Interface mutations in a nanobody designed against a HutD family protein

The target is a HutD family protein from Brevibacterium.

Target sequence: MRVITSFDDLEPVPWANGAGETTELVSLTESQNLTPSRLRWRLSIARLDRPAAFSPLPGLARTFLPIGAEVVLEIDGQVHRVAHAEPQRFRGDQIVSLLELGAPCFALNLMVESDDGAESEHVGLEMSTRNTGSDLFAVTLESGAGYPRFQVLELEESDVLPDHLDVAILR

Starting nanobody, numbered sequentially along the chain: QLQLVESGGGLVQAGGSMRLSCAASGSDDDDVMGWHRQAPGKQRELVAAISRRGTFYDDSVKGRFTISRDNTKNTVYLQMNSLKVEDTAVYYCARYSLASFSPEYWGQGTQVTVSS

This is the structural model for those sequences.
Amino acid sequence: MRVITSFDDLEPVPWANGAGETTELVSLTESQNLTPSRLRWRLSIARLDRPAAFSPLPGLARTFLPIGAEVVLEIDGQVHRVAHAEPQRFRGDQIVSLLELGAPCFALNLMVESDDGAESEHVGLEMSTRNTGSDLFAVTLESGAGYPRFQVLELEESDVLPDHLDVAILR
Amino acid sequence: QLQLVESGGGLVQAGGSMRLSCAASGSDDDDVMGWHRQAPGKQRELVAAISRRGTFYDDSVKGRFTISRDNTKNTVYLQMNSLKVEDTAVYYCARYSLASFSPEYWGQGTQVTVSS
């Protein structure tokens, strides 16, 4: 598996409100080079230190995956309890806030440009224990099996994920 | 370096129209831009936002306000029609970072006053 990017090699950007920081793993521009036939996407790791409102990002579809704790989100006035490693999906034009977290934790975030009315193929983020042979990337969720945490790995058809490696899959 | 400079505010009668501009030197096409407002005695609130792929409007302004941008001029606009006294506020341009949950940059603000 080829390494695309490693969280531990990157500098985080603190949020203006001090409630956390974000490390960008794959930018919109980089995603276009990696997957030129797909709508652009962005992959990041947020460190969540305390409750905060999410910025409005119209035209982006989001998948939010908490790592290390359960969190509570409010999405357009409705409360969602999101377990560790449970993907929560919402649109960037919704009003979203992080209401509660049990402890400081991380979130893996996928943002995908939407194409209203077009049937363009888009990247999705899923929990999986194995490579289906058509998956694009794996993101390590913690260190294990000789891999550091939050590393983006390119998957080829014949690649086999180690048994003790927790990953999220981009497909 | 990104700089945000608002203009176009002033006094207008209720039912009138006004267009705000935000010169966003140093921005690019992928930036998400928006307008917030702060009325006397109230907290700053999101009014509208624009990205490469879409727009957002607060319910209080839908159908009356239009956000747009001209990427060749690095300028974001807020067209405000059918203005009401309750639209009176300081209007702030903002850039949202995809790397953070909050606006990274704010303009200095421009006053809009709607008289009856």
């Amino acid at each position: 598996m080829r390494v695309i990017t490693s969280f531990d090699d990157l500098e985080p950007v603190p949020w203006a409100n001090g409630a956390g920081e974000t490390t960008e793993l794959v930018s919109l521009t980089e995603s276009q080079n990696l997957t030129p036939s797909r709508l652009r996407w962005r992959l990041s790791i947020a460190r969540l230190d305390r409750p905060a409102a999410f910025s409005p990002l119209p035209g982006l579809a989001r998948t939010f995956l908490p790592i290390g704790a359960e969190v509570v989100l409010e999405i357009d006035g409705q409360v969602h309890r999101v377990a560790h490693a449970e993907p929560q999906r919402f649109r960037g034009d919704q009003i979203v806030s992080l209401l509660e977290l049990g402890a400081p934790c991380f979130a893996l975030n996928l943002m995908v440009e939407s194409d209203d009315g077009a049937e363009s193929e888009h990247v999705g983020l899923e929990m999986s224990t194995r490579n289906t042979g058509s998956d694009l990337f794996a993101v390590t969720l913690e260190s294990g099996a000789g891999y550091p945490r939050f590393q983006v790995l390119e998957l080829e058809e014949s690649d086999v994920l180690p048994d003790h490696l927790d990953v999220a899959i981009l497909r | 370096q990104l700089q945000l400079v608002e203009s176009g505010g002033g006094l207008v009668q209720a039912g009138g129209s006004m267009r705000l501009s935000c010169a966003a030197s140093g921005s690019d096409d992928d930036d998400v831009m928006g307008w917030h407002r702060q009325a006397p005695g109230k907290q700053r609130e999101l009014v509208a936002a624009i990205s490469r792929r879409g727009t957002f409007y607060d319910d209080s302004v839908k159908g009356r306000f239009t956000i747009s941008r001209d990427n060749t001029k690095n300028t974001v606009y807020l067209q405000m029609n059918s203005l009401k006294v309750e639209d009176t506020a300081v209007y702030y341009c903002a850039r949202y970072s995809l790397a953070s949950f909050s606006p990274e940059y704010w303009g200095q603000g421009t006053q809009v006053t709607v008289s009856s």

All structures and binding outcomes described here are computed rather than measured.

1. A99S/F101Y probably leaves the nanobody binding about as tightly as the starting design, which remains the parent sequence. In CDR3, Ser99 keeps the backbone hydrogen bond to target Thr22 and adds a hydrogen bond to target Arg42. Tyr101 still rests against target Trp15 and Phe54, but trades Ala46 and Leu48 for Arg62. Together, the added hydroxyls seem merely tolerated.

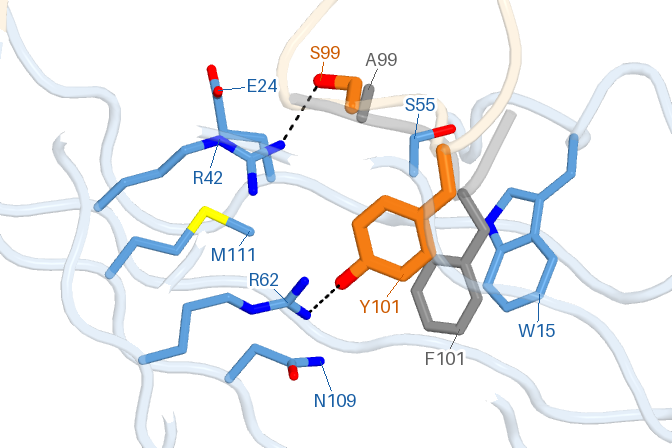
A99S/F101Y near target Trp15, Arg42, Ser55 and Arg62, with old side chains in gray, new ones in orange and target residues in blue. The close-ups each come from a single predicted structure, whose polar contacts are dashed; a bond that most other predictions lack is treated as absent in the text.

2. For predicted binding, R53G is very harmful. Arg53 in CDR2 lies against target Gly59 and forms a salt bridge with target Glu113, whereas glycine only grazes Gly59 and Ser114. Losing both the charge pair and the long side chain is the likely cost.

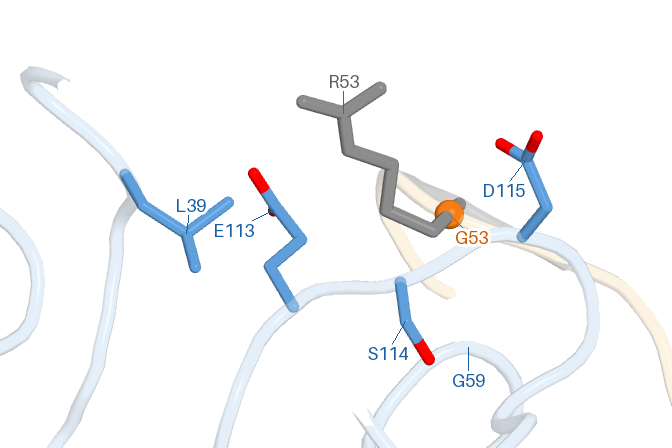
R53G beside target Gly59, Glu113 and Ser114.

3. With T55V, modelled binding is essentially unaffected. This CDR2 position makes only marginal contact with target Pro58 before and after, so exchanging a hydroxyl for a methyl group presumably matters little to the interface.

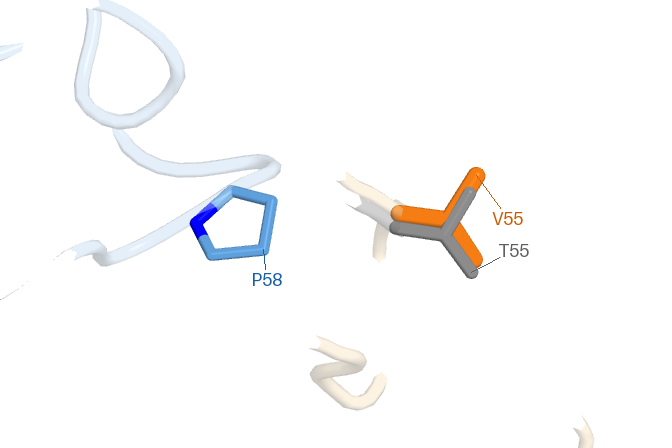
T55V beside target Pro58.

4. There is reason to expect that R53Q/G54E makes binding weaker. In CDR2, Glu54 reaches further than glycine, meeting target Pro58 and hydrogen bonding to target Ser114 and the Gly59 backbone. Neutral Gln53, however, gives up the salt bridge to target Glu113. As with R53G, that loss may be decisive, although the glutamate's own effect is not isolated.

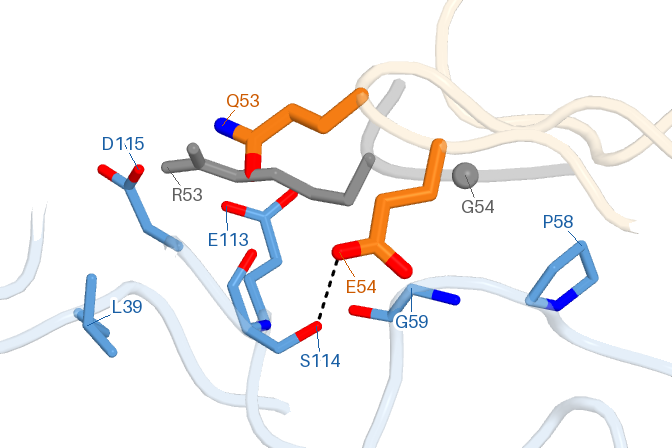
R53Q/G54E near target Pro58, Gly59, Glu113 and Ser114.

5. F101Y/S102G probably leaves the nanobody binding about as tightly as the parent sequence. In CDR3, Tyr101 gains hydrogen bonds to target Arg62 and Asn109, and its backbone switches from target Ser55 to Asn17, while Gly102 retains the backbone bond to Ser55. CDR2 loses packing around target Pro58, so gains and losses may cancel.

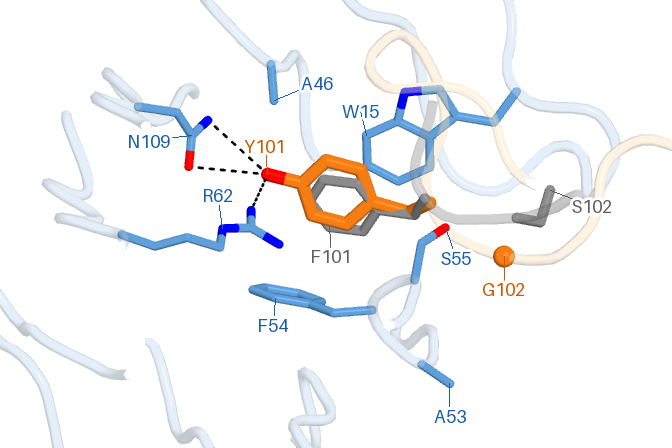
F101Y/S102G near target Trp15, Ser55, Arg62 and Asn109.

6. For predicted binding, F56K/F101L is largely inconsequential. Lys56 in CDR2 loses target Ile95 but stays against Pro58 and Asp93, hydrogen bonding to the latter's backbone. The smaller Leu101 loses target Ala46 and Leu48 yet preserves contact with Trp15 and Phe54 and backbone pairing with Ser55, which suggests that an aliphatic side chain can serve there.

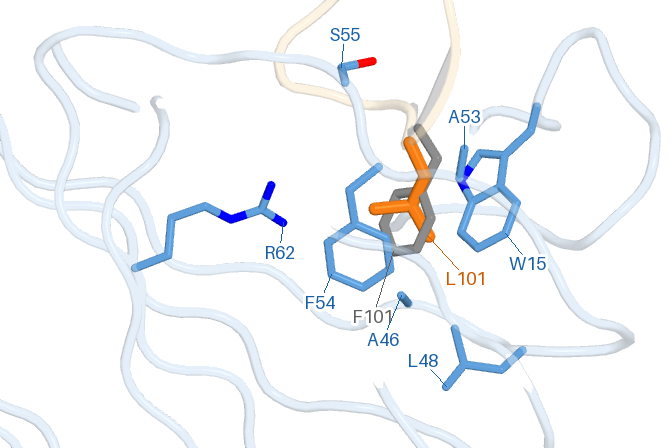
F101L near target Trp15, Ala46, Leu48 and Phe54.

7. With T55I, computed binding hardly changes. Isoleucine, like threonine and valine, only brushes target Pro58, so its extra hydrophobic bulk apparently finds little to cover. Elsewhere, binder Leu98 loses its backbone hydrogen bond to target Arg42 and its contact with target Leu57, without evident penalty.

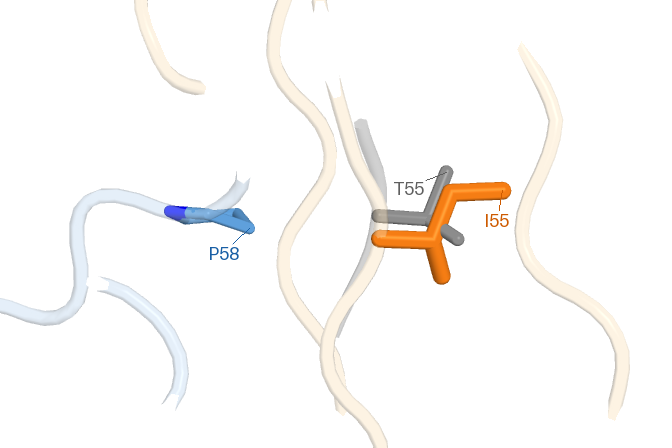
T55I beside target Pro58.

8. G54P is expected to make binding much weaker. Gly54 in CDR2 sits at the edge of target Pro58 and Gly59. The variant cannot be placed reliably on the target, so no new contacts explain the result. Proline may restrict the backbone in a way that this loop cannot accommodate.

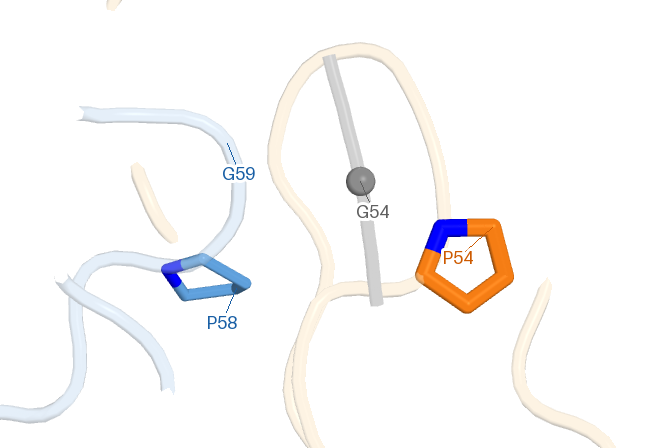
G54P laid onto the parent's pose, beside target Pro58 and Gly59.

9. R52Y/A99S probably leaves the nanobody binding more tightly, and this variant replaces the starting design as the parent sequence. Arg52 in CDR2 sits near the like charge of target Arg40, whereas neutral Tyr52 leans on target Glu113 and hydrogen bonds to it. Ser99 adds packing against target Thr22. Relief of repulsion is a plausible cause, since A99S brings no gain alongside F101Y in trial 1, but neither mutation is tested alone.

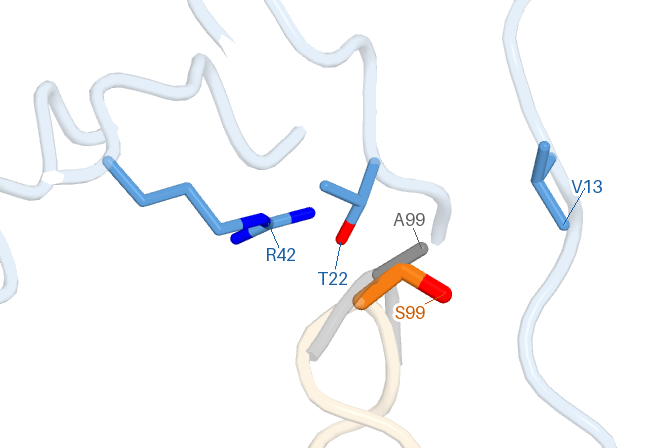
A99S near target Val13, Thr22 and Arg42.

10. For modelled binding, L98Y is of little consequence, and it is not retained. Leu98 in CDR3 contacts target Leu28 and Arg42. Tyrosine stays against Arg42 and reaches target Leu57, Leu60 and Met111, but gives up Leu28 and the backbone hydrogen bond to Arg42, apparently an even exchange.

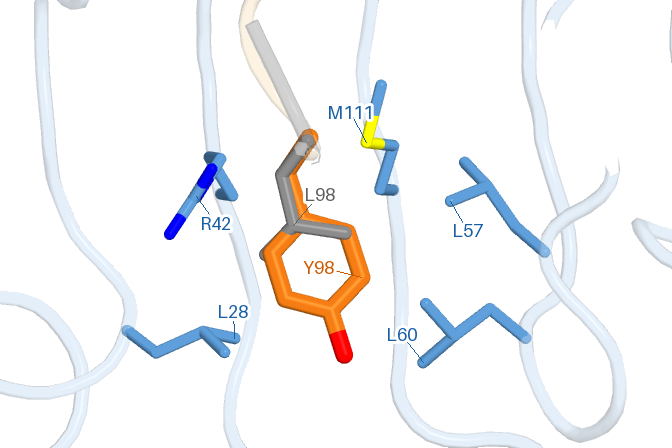
L98Y among target Leu28, Arg42, Leu57, Leu60 and Met111.

11. With E104D, predicted binding improves, and the mutation joins the parent sequence. Glu104 in CDR3 scarcely reaches target Ala16, and the shorter aspartate has no persistent target contact. Binder Ser99 gains a hydrogen bond to target Arg42, while binder Phe101 loses its backbone bonds to target Ser55. These contacts do not readily explain the gain, which may arise indirectly through loop shape.

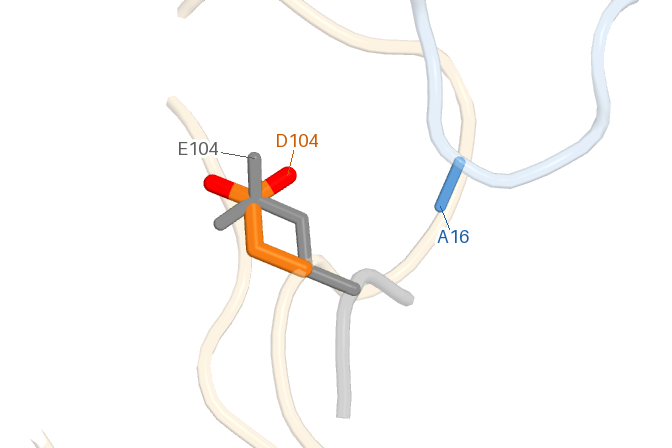
E104D with target Ala16.

12. There is reason to expect that Y96F/S102T makes binding weaker. In CDR3, Tyr96 sits snugly against target Ser55 and Pro56, which Phe96 only skims, while position 102 contacts target Asn17 as either serine or threonine. Binder Tyr52 also loses its hold on target Glu113. These loosened contacts may account for the decline, but neither mutation can be singled out.

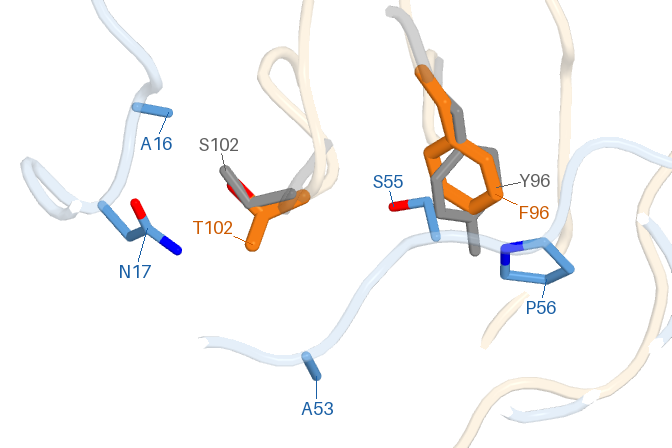
Y96F/S102T near target Asn17, Ser55 and Pro56.

13. F56Y/Y96I probably leaves the nanobody binding more tightly, and both mutations enter the parent sequence. Tyr56 keeps the ring's contacts with target Pro58, Asp93 and Ile95 and adds Pro56. Ile96 stays on target Ser55 but shifts from Pro56 to Leu57, which binder Val32 now also meets. The pair may cover this largely nonpolar loop better, although their separate contributions are unknown.

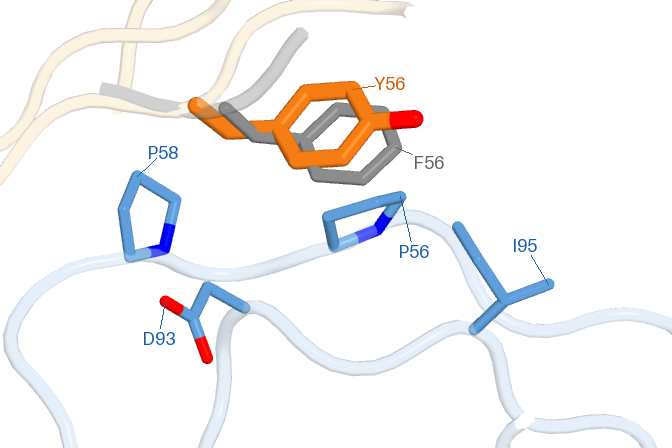
F56Y near target Pro56, Pro58, Asp93 and Ile95.

14. For computed binding, Y56G/F101N is severely harmful. Gly56 retains only a glancing contact with target Pro58. Asn101 keeps target Phe54 and hydrogen bonds to Ser55 and Arg62, but loses Trp15 and Met111. Polar bonds apparently cannot make up for stripping aromatic surface from both CDR2 and CDR3.

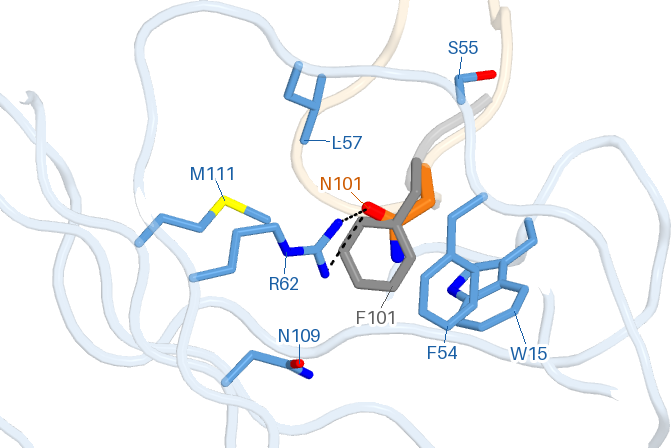
F101N near target Trp15, Phe54, Ser55, Arg62 and Met111.

15. With Y56L, predicted binding suffers greatly. Leucine still meets target Pro56, Pro58 and Asp93 but not Ile95, and binder Ile96 and Leu98 lose target Leu57 and Met111, respectively. Hydrophobicity alone thus seems insufficient. Lys56 also lacks the Ile95 contact yet is tolerated in trial 6, perhaps owing to its hydrogen bond or the different sequence background.

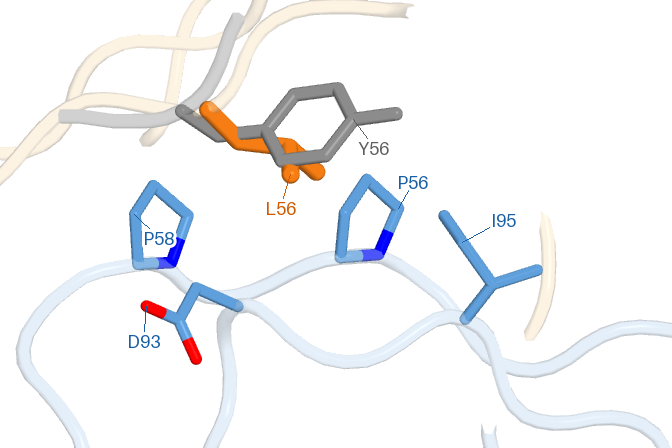
Y56L near target Pro56, Pro58, Asp93 and Ile95.

16. Y56D/L98E is expected to make binding far weaker. In the parent sequence, Tyr56 covers target Pro56, Pro58, Asp93 and Ile95, and Leu98 lies against target Arg42, Leu57 and Met111. The variant has no dependable bound structure. Plausibly, carboxylates are costly to bury on these mostly nonpolar surfaces, and Asp56 could also repel target Asp93.

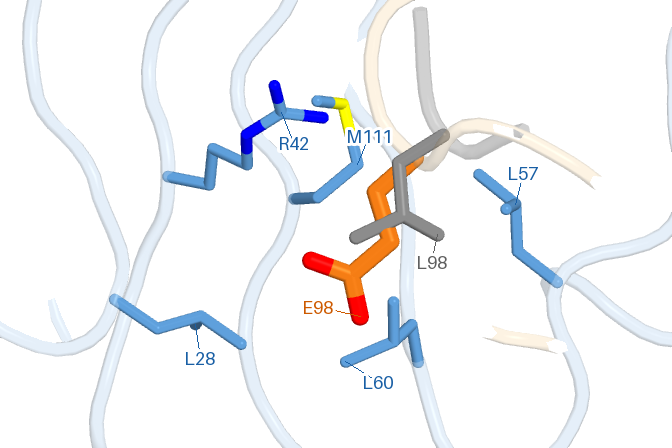
L98E with target Arg42, Leu57, Leu60 and Met111.

The best design is that of trial 13, which carries R52Y/F56Y/Y96I/A99S/E104D. It is predicted to bind far better than the starting nanobody, and its interface is modelled with confidence.

Final sequence: QLQLVESGGGLVQAGGSMRLSCAASGSDDDDVMGWHRQAPGKQRELVAAISYRGTYYDDSVKGRFTISRDNTKNTVYLQMNSLKVEDTAVYYCARISLSSFSPDYWGQGTQVTVSS

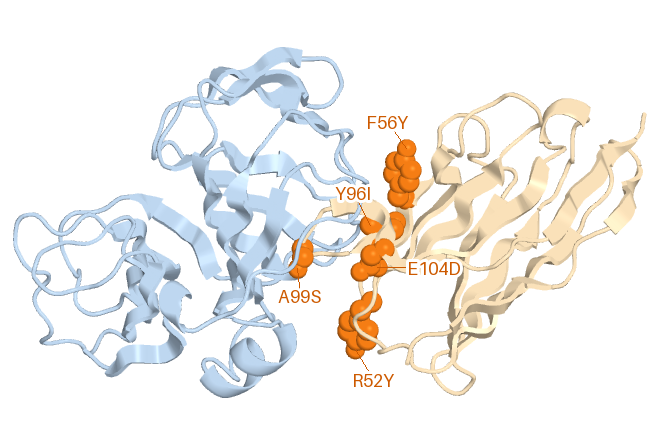
The final complex, with the target in pale blue, the binder in pale orange and side chains that differ from the start as orange spheres.

The predictions favor a binder that covers the target loop from Ser55 to Gly59 and complements the charges nearby. In CDR2, this means arginine at 53, forming salt bridges with target Glu113 and Asp115, and preferably an aromatic residue at 56, spanning the target's loop prolines and Ile95. In CDR3, hydrophobic side chains suit 96 and 98, around target Leu57, and a bulky, largely nonpolar one suits 101, against target Trp15 and Phe54. Binder Asp30 pairs with target Arg40, and binder Ser99 hydrogen bonds to target Thr22 and Arg42. Tyr52 with Ser99, and Tyr56 with Ile96, are supported as pairs, while Asp104 appears to help indirectly and position 55 offers little.

The predictions disfavor removing binder Arg53, placing proline at 54 or exchanging Tyr56 for leucine. They also argue against combining a small or acidic residue at 56 with asparagine at 101 or glutamate at 98, where the target appears to need broad nonpolar contact.